# Side-chain swaps in an antibody Fv against a bacterial plasmid stabilization protein

The starting design is an antibody Fv modeled across a helical face of a bacterial plasmid stabilization protein and the neighboring strands and loops. All structures and binding outcomes here come from computed complexes, not measurements.

Target: MKHIIVHSEAELELWQAVEYYEAKRVGLGLNLEQEVSHALADIQEAPDRWPKRSYGTICRLLRRFPYAIYYLEVQDVTWVVAVAHTSRRPYYWRNRMKSNI

Starting design: VH: EVKLEESGGGLVQPGGSMKLSCVASRFDFEDYAMNWVRQSPEKGLEWVAQILIVYPGIATHYAESVKGRFTISRDDSKSSVYLQMNNLRAEDTGIYYCTGNSFRNWGQGTLVTVSA VL: DIVMTQAAPSVPVTPGESVSISCRSSKSLVRLLGLQGLYWFLQRPGQSPQLLIYRASERHSGVPDRFSGSGSGTAFTLRISRVEAEDVGVYYCMQMKRVPRTFGAGTKLELK

The predicted pose of the binder on its target:
Amino acid sequence: MKHIIVHSEAELELWQAVEYYEAKRVGLGLNLEQEVSHALADIQEAPDRWPKRSYGTICRLLRRFPYAIYYLEVQDVTWVVAVAHTSRRPYYWRNRMKSNI
Amino acid sequence: EVKLEESGGGLVQPGGSMKLSCVASRFDFEDYAMNWVRQSPEKGLEWVAQILIVYPGIATHYAESVKGRFTISRDDSKSSVYLQMNNLRAEDTGIYYCTGNSFRNWGQGTLVTVSA
Amino acid sequence: DIVMTQAAPSVPVTPGESVSISCRSSKSLVRLLGLQGLYWFLQRPGQSPQLLIYRASERHSGVPDRFSGSGSGTAFTLRISRVEAEDVGVYYCMQMKRVPRTFGAGTKLELK
Repeated sequence: MKHIIVHSEAELELWQAVEYYEAKRVGLGLNLEQEVSHALADIQEAPDRWPKRSYGTICRLLRRFPYAIYYLEVQDVTWVVAVAHTSRRPYYWRNRMKSNI
Repeated sequence: EVKLEESGGGLVQPGGSMKLSCVASRFDFEDYAMNWVRQSPEKGLEWVAQILIVYPGIATHYAESVKGRFTISRDDSKSSVYLQMNNLRAEDTGIYYCTGNSFRNWGQGTLVTVSA
Repeated sequence: DIVMTQAAPSVPVTPGESVSISCRSSKSLVRLLGLQGLYWFLQRPGQSPQLLIYRASERHSGVPDRFSGSGSGTAFTLRISRVEAEDVGVYYCMQMKRVPRTFGAGTKLELK
């Protein structure tokens, strides 16, 4: 089973989004969190199923929310570098790939 | 190098108003949440307010003790975040820091003194 | 609101000793994938707070490896091995699970 490492900025992006949706409607942030959890589980099962992108990353678009998970596979580790709103500049997170976090 | 610089503190009477500014020199400012955190000898560190971009919108959050009196705002063209403080009270006295989303980068702080 | 408790307001220490600083939260700080929303800061005299530990156990860049964090759920510990004079200051824990963010009252590390 592959280990998941989440870059600290990616984790913060997720929690910002969860807090935002929960403020819009009680339970909506929970729905986002659950969808991300399911997406990460799917990634662990079949990491190569989704489209490849620049910088060696793979992109999993969420179904119910305008967010995508960007990750890469390094040896036995799945490294999540971004939980990005689809309207963000492409590859705004690219400098995170120079850090261990 | 990321640098944050707060300004606008000083002496103000109870019931008065003051506006703090925080300028970021090397942020991709559009991508970060910004926070105000204040510090007093009596209460230590206290988170005050947060402004964040949640595309396509902006969200703000406030500590209960300042809700309705303080307003956080941002001007991305100036890489700045502001804290408008109204109806100030003695318990608002302290050093006010701005800090980023990850709480890695903190400014030097600006002193606010609310005293008769 | 999540209440953060640092029971010891101060801890005296002799240089070279190891010390532990405790922090407890009123609610679990566990987030997605078991990540912990617990941060540790040091504020040296006359300075702004600086981040030491995030996610309960991860050292921030540039923080010496004699600092380590541990704990899970509601109970957390910051350990400082071989304390040095530069380690003097106030240590704060902060929860990063909910808004409003909340800090412990701080634990002052004093040389003696």

Numbering is sequential along each chain. Binder residues are labeled VH or VL, and unlabeled residues belong to the target.

VL R31 and VL R55 form salt bridges with E11, and VL R101 forms one with E19. The CDR-L1 leucines rest against E11, L14, V36, S37 and L40. CDR-H2 covers Q16, Y20, H85 and R88, VH D31 pairs with R88, and CDR-H3 reaches S8, E9 and Q16. Each variant is made from, and compared with, the working design, the best so far.

## VH L52Y, VL Y54N and VL R55W

Within the binder, these changes are predicted to decrease affinity for the target. Beforehand, VH L52 contacts Q16 and framework residue VL Y54 contacts S8. VL R55, in CDR-L2, touches S8, pairs with E11 and hydrogen-bonds to the V6 backbone. Tryptophan cannot supply that charge, a plausible cost, but the variant has no reliable pose in which to check.

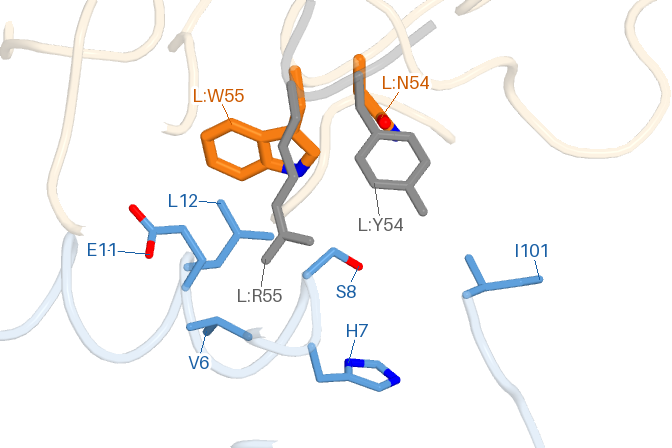
VL R55W and VL Y54N near V6, S8 and E11, with old side chains gray, new ones orange and target residues blue. Each close-up shows one of several predicted models, with close polar atoms joined by dashes; a bond that most other predictions lack is treated as absent in the text.

## VH Y55W, VL L32Y and VL R55D

This combination seems to diminish predicted affinity sharply, and its placement is uncertain. It enlarges VH Y55, which lies against H85 and R88, and VL L32, which meets L14, V36 and S37. VL D55 also puts a negative charge where arginine paired with E11. Repulsion is plausible, though the swaps are not separated.

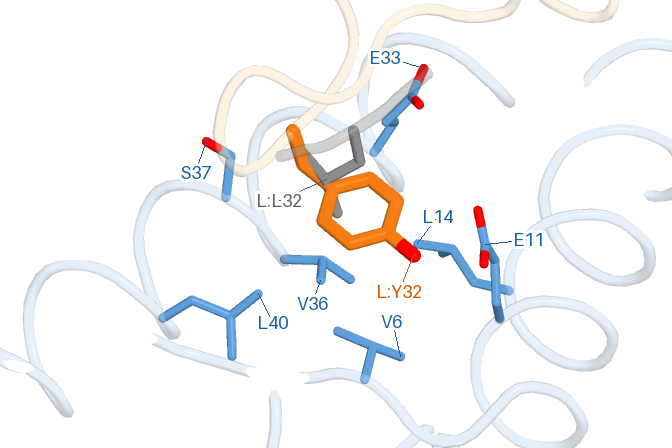
VL L32Y near L14, V36 and S37.

## VH L52F and VL H60A

The predicted effect of this pair on binding is an improvement. In CDR-H2, VH F52 keeps the leucine's contact with Q16 and extends to Y20, a suitable partner for an aromatic ring. VH A59 also meets Y20, and VH E30 gains a salt bridge with R89. VL position 60, in CDR-L2, has no stable target contact with either residue, though an indirect contribution remains possible. Both swaps enter the working design.

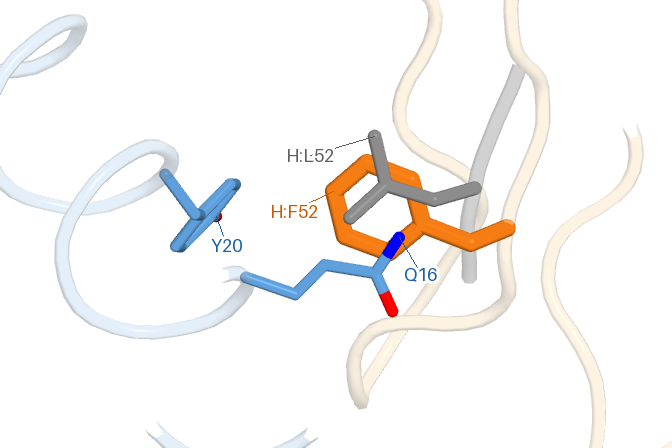
VH L52F beside Q16 and Y20.

## VH Q50V, VL R31I and VL R101Y

These changes greatly decrease the binder's predicted affinity. VH Q50 only grazes Q16, but VL R31 pairs with E11 and lies against W15, while VL R101 in CDR-L3 pairs with E19. The variant cannot be placed with confidence. Removing both positive charges from this acidic helix is a likely cause.

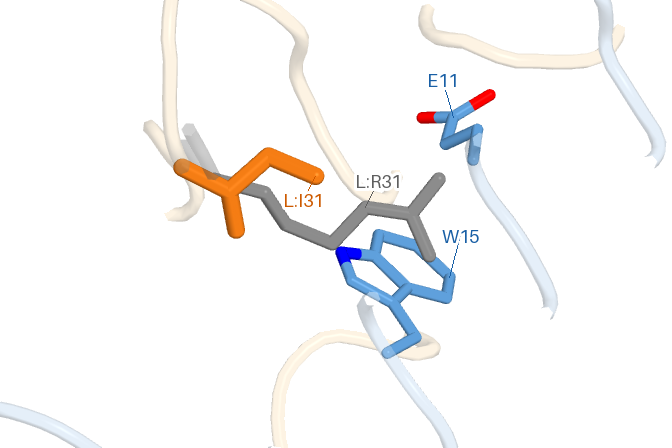
VL R31I beside E11 and W15.

## VH I53Q

VH I53Q seems to enhance affinity in the model. The CDR-H2 isoleucine has no consistent target contact, and the glutamine just brushes Q16. A polar amide may suit this site better than a hydrocarbon, but so light a contact explains little. The swap is carried forward.

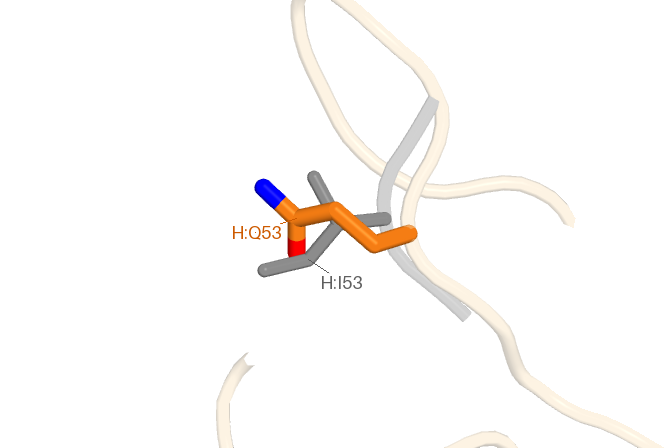
VH I53Q, with no target residue close enough to be drawn.

## VH Y55F

The computed effect of VH Y55F on binding is about neutral. The tyrosine lies against H85, S87 and R88 and hydrogen-bonds to R88. Phenylalanine loses that bond but keeps the packing and makes a backbone hydrogen bond with H85, while VH N101 gains a bond to Q16. The hydroxyl appears dispensable here. The working design is unchanged.

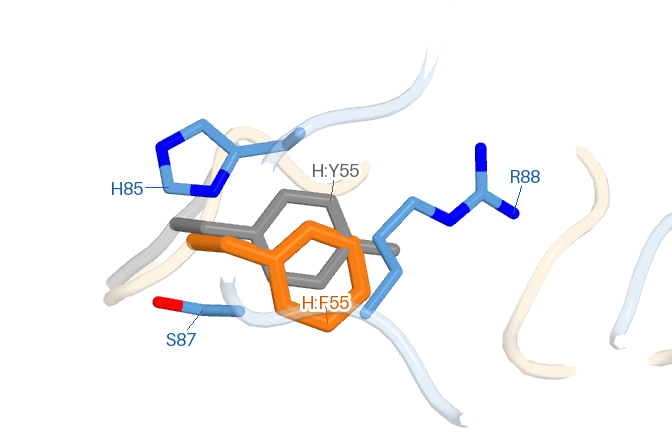
VH Y55F against H85, S87 and R88.

## VL L32V, VL Y39G and VL R101N

Together, these changes are expected to decrease affinity greatly. They shorten the side chain contacting L14 and V36, remove a CDR-L1 ring that skims L12, and eliminate the charge paired with E19. No dependable pose emerges, so lost packing and lost charge both remain possible causes.

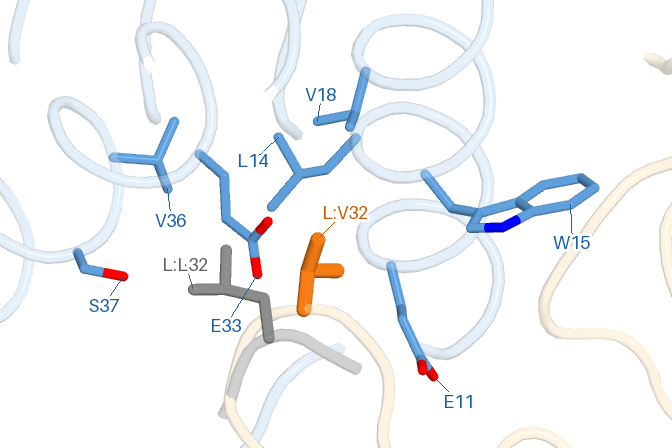
VL L32V near L14 and V36.

## VH V54I, VL Y54Q and VL V99E

This set seems to diminish modeled affinity sharply. VH I54 contacts Y20 as the valine does, and VL Q54, like the tyrosine, hardly reaches S8. In CDR-L3, VL E99 turns a marginal contact with E19 into a backbone hydrogen bond, but brings two acidic residues together. VH F52 loses Y20, while VH S102 and VH R104 gain polar contacts with E9. Charge repulsion may contribute, but the contacts do not clearly explain so large a drop.

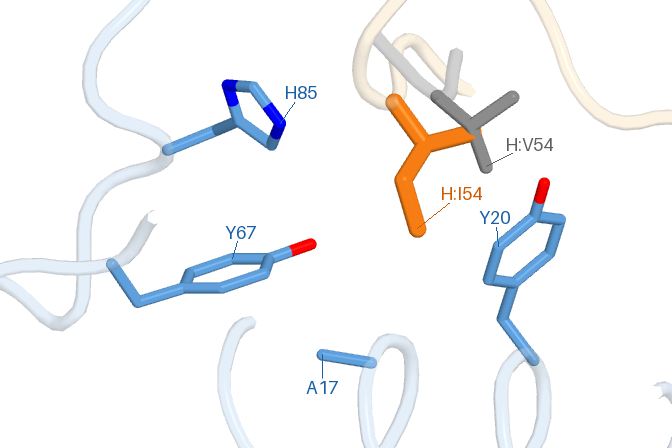
VH V54I near A17 and Y20.

## VH Y55E, VL L33W and VL M96W

The predicted effect of these swaps is roughly neutral. VL W33 adds L14 and V36 to the leucine's contacts with V6 and L40. VL W96 settles against L12, where methionine only skims L12 and W15. VH E55 still contacts H85, S87 and R88, exchanging the hydrogen bond to R88 for a backbone bond with H85.

VH N101 gains a bond to Q16, but VH D31 loses packing with R88, VL L32 loses L14, and VL K97 loses its backbone bond with W15. Gains and losses may cancel, and none of the swaps is kept.

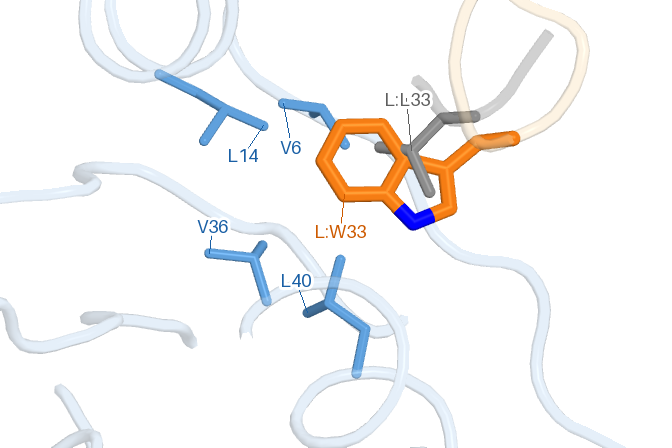
VL L33W among V6, L14, V36 and L40.

## VH A59F

Within the binder, the VH A59F change greatly decreases predicted affinity. Both residues contact Y20 from CDR-H2, so the ring gains no new partner, and VL R55 loses its packing with S8. The site may have room only for a small side chain, with extra bulk shifting the Fv.

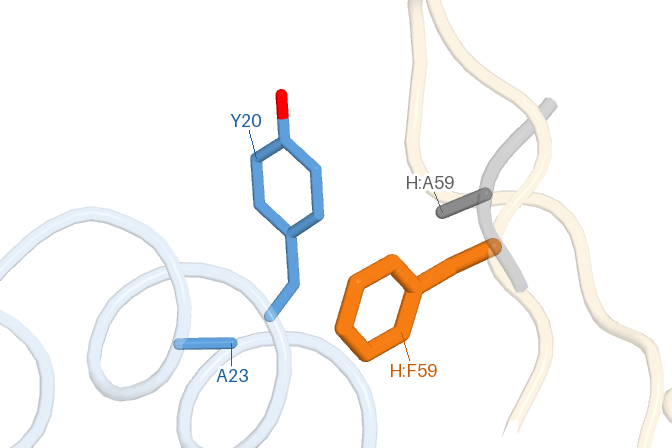
VH A59F beside Y20 and A23.

## VL L35Y and VL K97R

This pair seems to enhance predicted affinity greatly. In CDR-L1, VL Y35 retains the leucine's contact with E11, adds packing with V6 and hydrogen-bonds to the V6 backbone. In CDR-L3, VL R97 keeps the lysine's packing and backbone bond with W15. The new contacts point to the tyrosine, whose hydroxyl suits a strand edge, but neither swap is tested alone. Both join the working design.

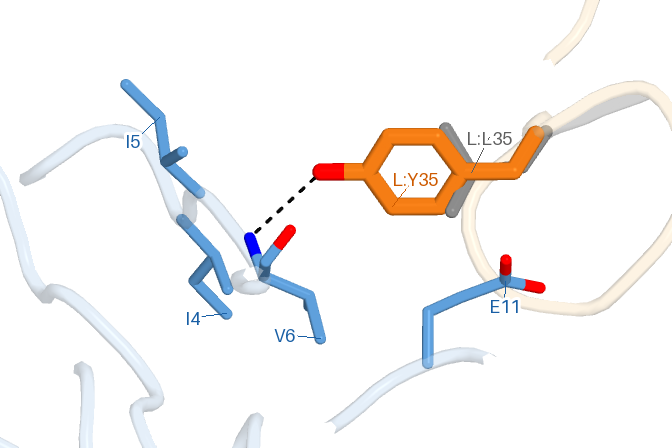
VL L35Y near I4, I5, V6 and E11.

## VH F52L, VL L32F and VL V99F

The modeled effect of this set on binding is an improvement. VL F32 reaches E33, S37 and L40 in addition to L14 and V36, apparently filling a largely nonpolar patch more completely. VL F99 rests against E19, which valine scarcely reaches.

The restored VH L52 contacts both Q16 and Y20, so a ring is not needed for that. VH P56 replaces VH V54 against Y20, and VL R97 loses its backbone bond with W15. All three swaps are retained, with their separate contributions unknown.

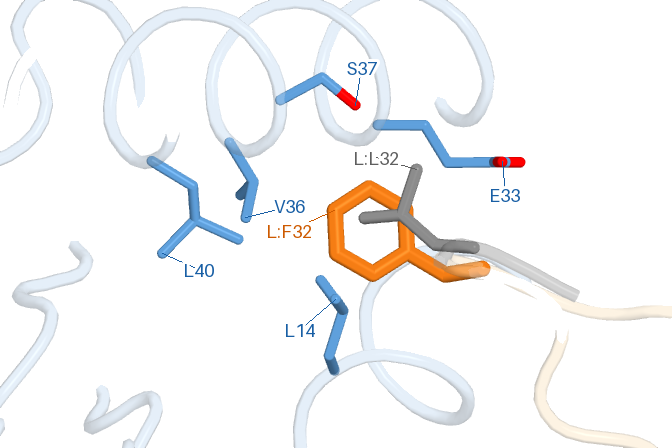
VL L32F among L14, E33, V36, S37 and L40.

## VH Y55F and VL R97K

These changes are predicted to decrease affinity for the target. VH F55 preserves the packing with H85, S87 and R88, and VL K97 stays against W15 and regains the backbone bond. VH N101 bonds to Q16, while VH V54 replaces VH L52 and VH P56 against Y20. The earlier neutral result for VH Y55F casts suspicion on VL R97K, but the background differs and the local contacts do not explain the loss.

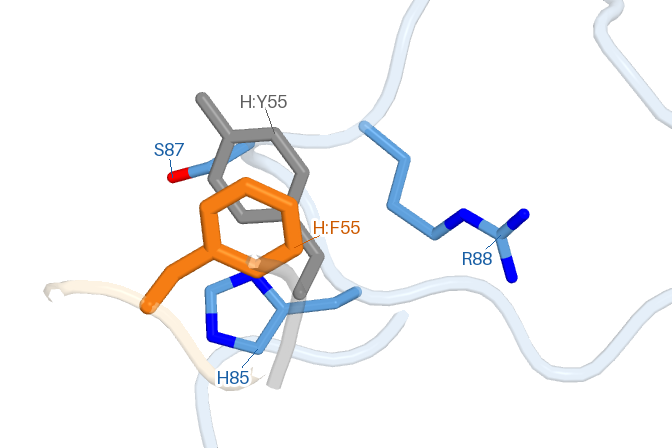
VH Y55F near H85, S87 and R88, with the old binder laid onto the new pose.

## VH A33Y and VL R101M

This pair seems to diminish computed affinity. In CDR-H1, VH Y33 only brushes L12 and Q16, little more than the alanine's touch on Q16. VL M101 gives up the E19 salt bridge for a faint contact with W15, probably a poor exchange. VL M96 gains packing with W15 and VH Y55 a backbone bond with H85. VH D31 loses packing with R88, and Y20 again trades VH L52 and VH P56 for VH V54.

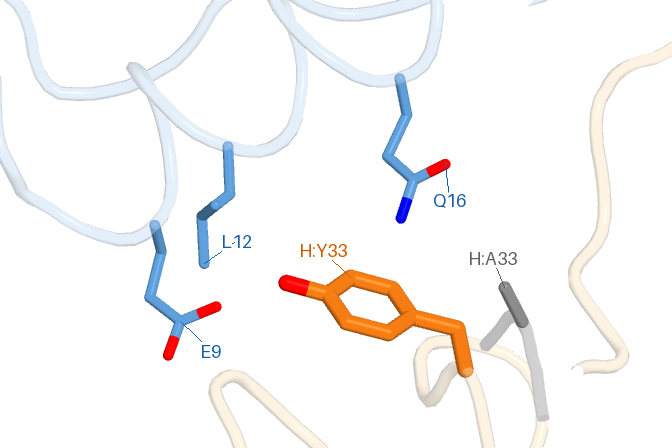
VH A33Y near E9, L12 and Q16.

## VH G57R and VL Y35F

The predicted effect of these swaps on binding is a large reduction. In CDR-H2, VH R57 replaces a glycine that grazes Y20 and places a positive charge near K24. VL F35 still contacts V6 and E11 but lacks the hydroxyl that bonds to the V6 backbone. The same exchange occurs at Y20, and VH Y55 loses S87 while gaining a backbone bond with H85. Repulsion, the missing hydroxyl or both could be responsible.

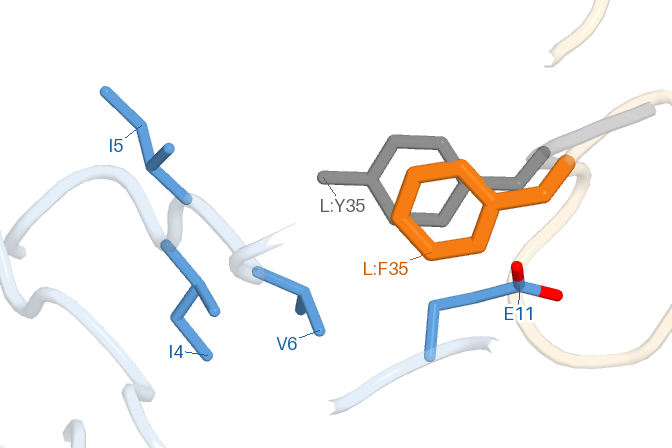
VL Y35F near I4, I5, V6 and E11.

## The final design

The best design is the variant made by VH F52L, VL L32F and VL V99F. It differs from the start by VH I53Q and VL L32F, L35Y, H60A, K97R and V99F.

Final design: VH: EVKLEESGGGLVQPGGSMKLSCVASRFDFEDYAMNWVRQSPEKGLEWVAQILQVYPGIATHYAESVKGRFTISRDDSKSSVYLQMNNLRAEDTGIYYCTGNSFRNWGQGTLVTVSA VL: DIVMTQAAPSVPVTPGESVSISCRSSKSLVRFLGYQGLYWFLQRPGQSPQLLIYRASERASGVPDRFSGSGSGTAFTLRISRVEAEDVGVYYCMQMRRFPRTFGAGTKLELK

Its predicted binding is far better than the starting design's, and its interface is modeled with confidence. In this model, VH Q53 hydrogen-bonds to Q16.

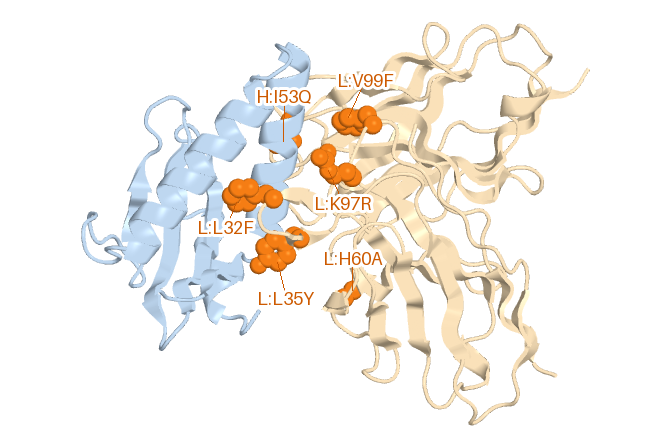
The final complex, with the target pale blue, the binder pale orange and side chains that differ from the start as orange spheres.

## What the target favors

The predictions favor positive charge facing the acidic helix, with VL R31 and VL R55 at E11 and VL R101 at E19. Every variant replacing one of these arginines fares worse, though always alongside other swaps. The basic loop at R88 and R89 is matched by acidic VH D28, E30 and D31.

The favored light chain also places a tyrosine at VL 35 to bond with the V6 backbone and a phenylalanine at VL 32 over L14, V36 and L40. VL R97 lies against W15 and VL F99 against E19. Around Q16 and Y20, the models favor leucine or phenylalanine at VH 52, glutamine at VH 53 and a small residue at VH 59. VH 55 covers H85, S87 and R88 and appears fairly tolerant.

The clearest thing to avoid is bulk at VH 59. Combined swaps also argue against acidic residues near E11 or E19, positive charge near K24, and loss of the hydroxyl at VL 35.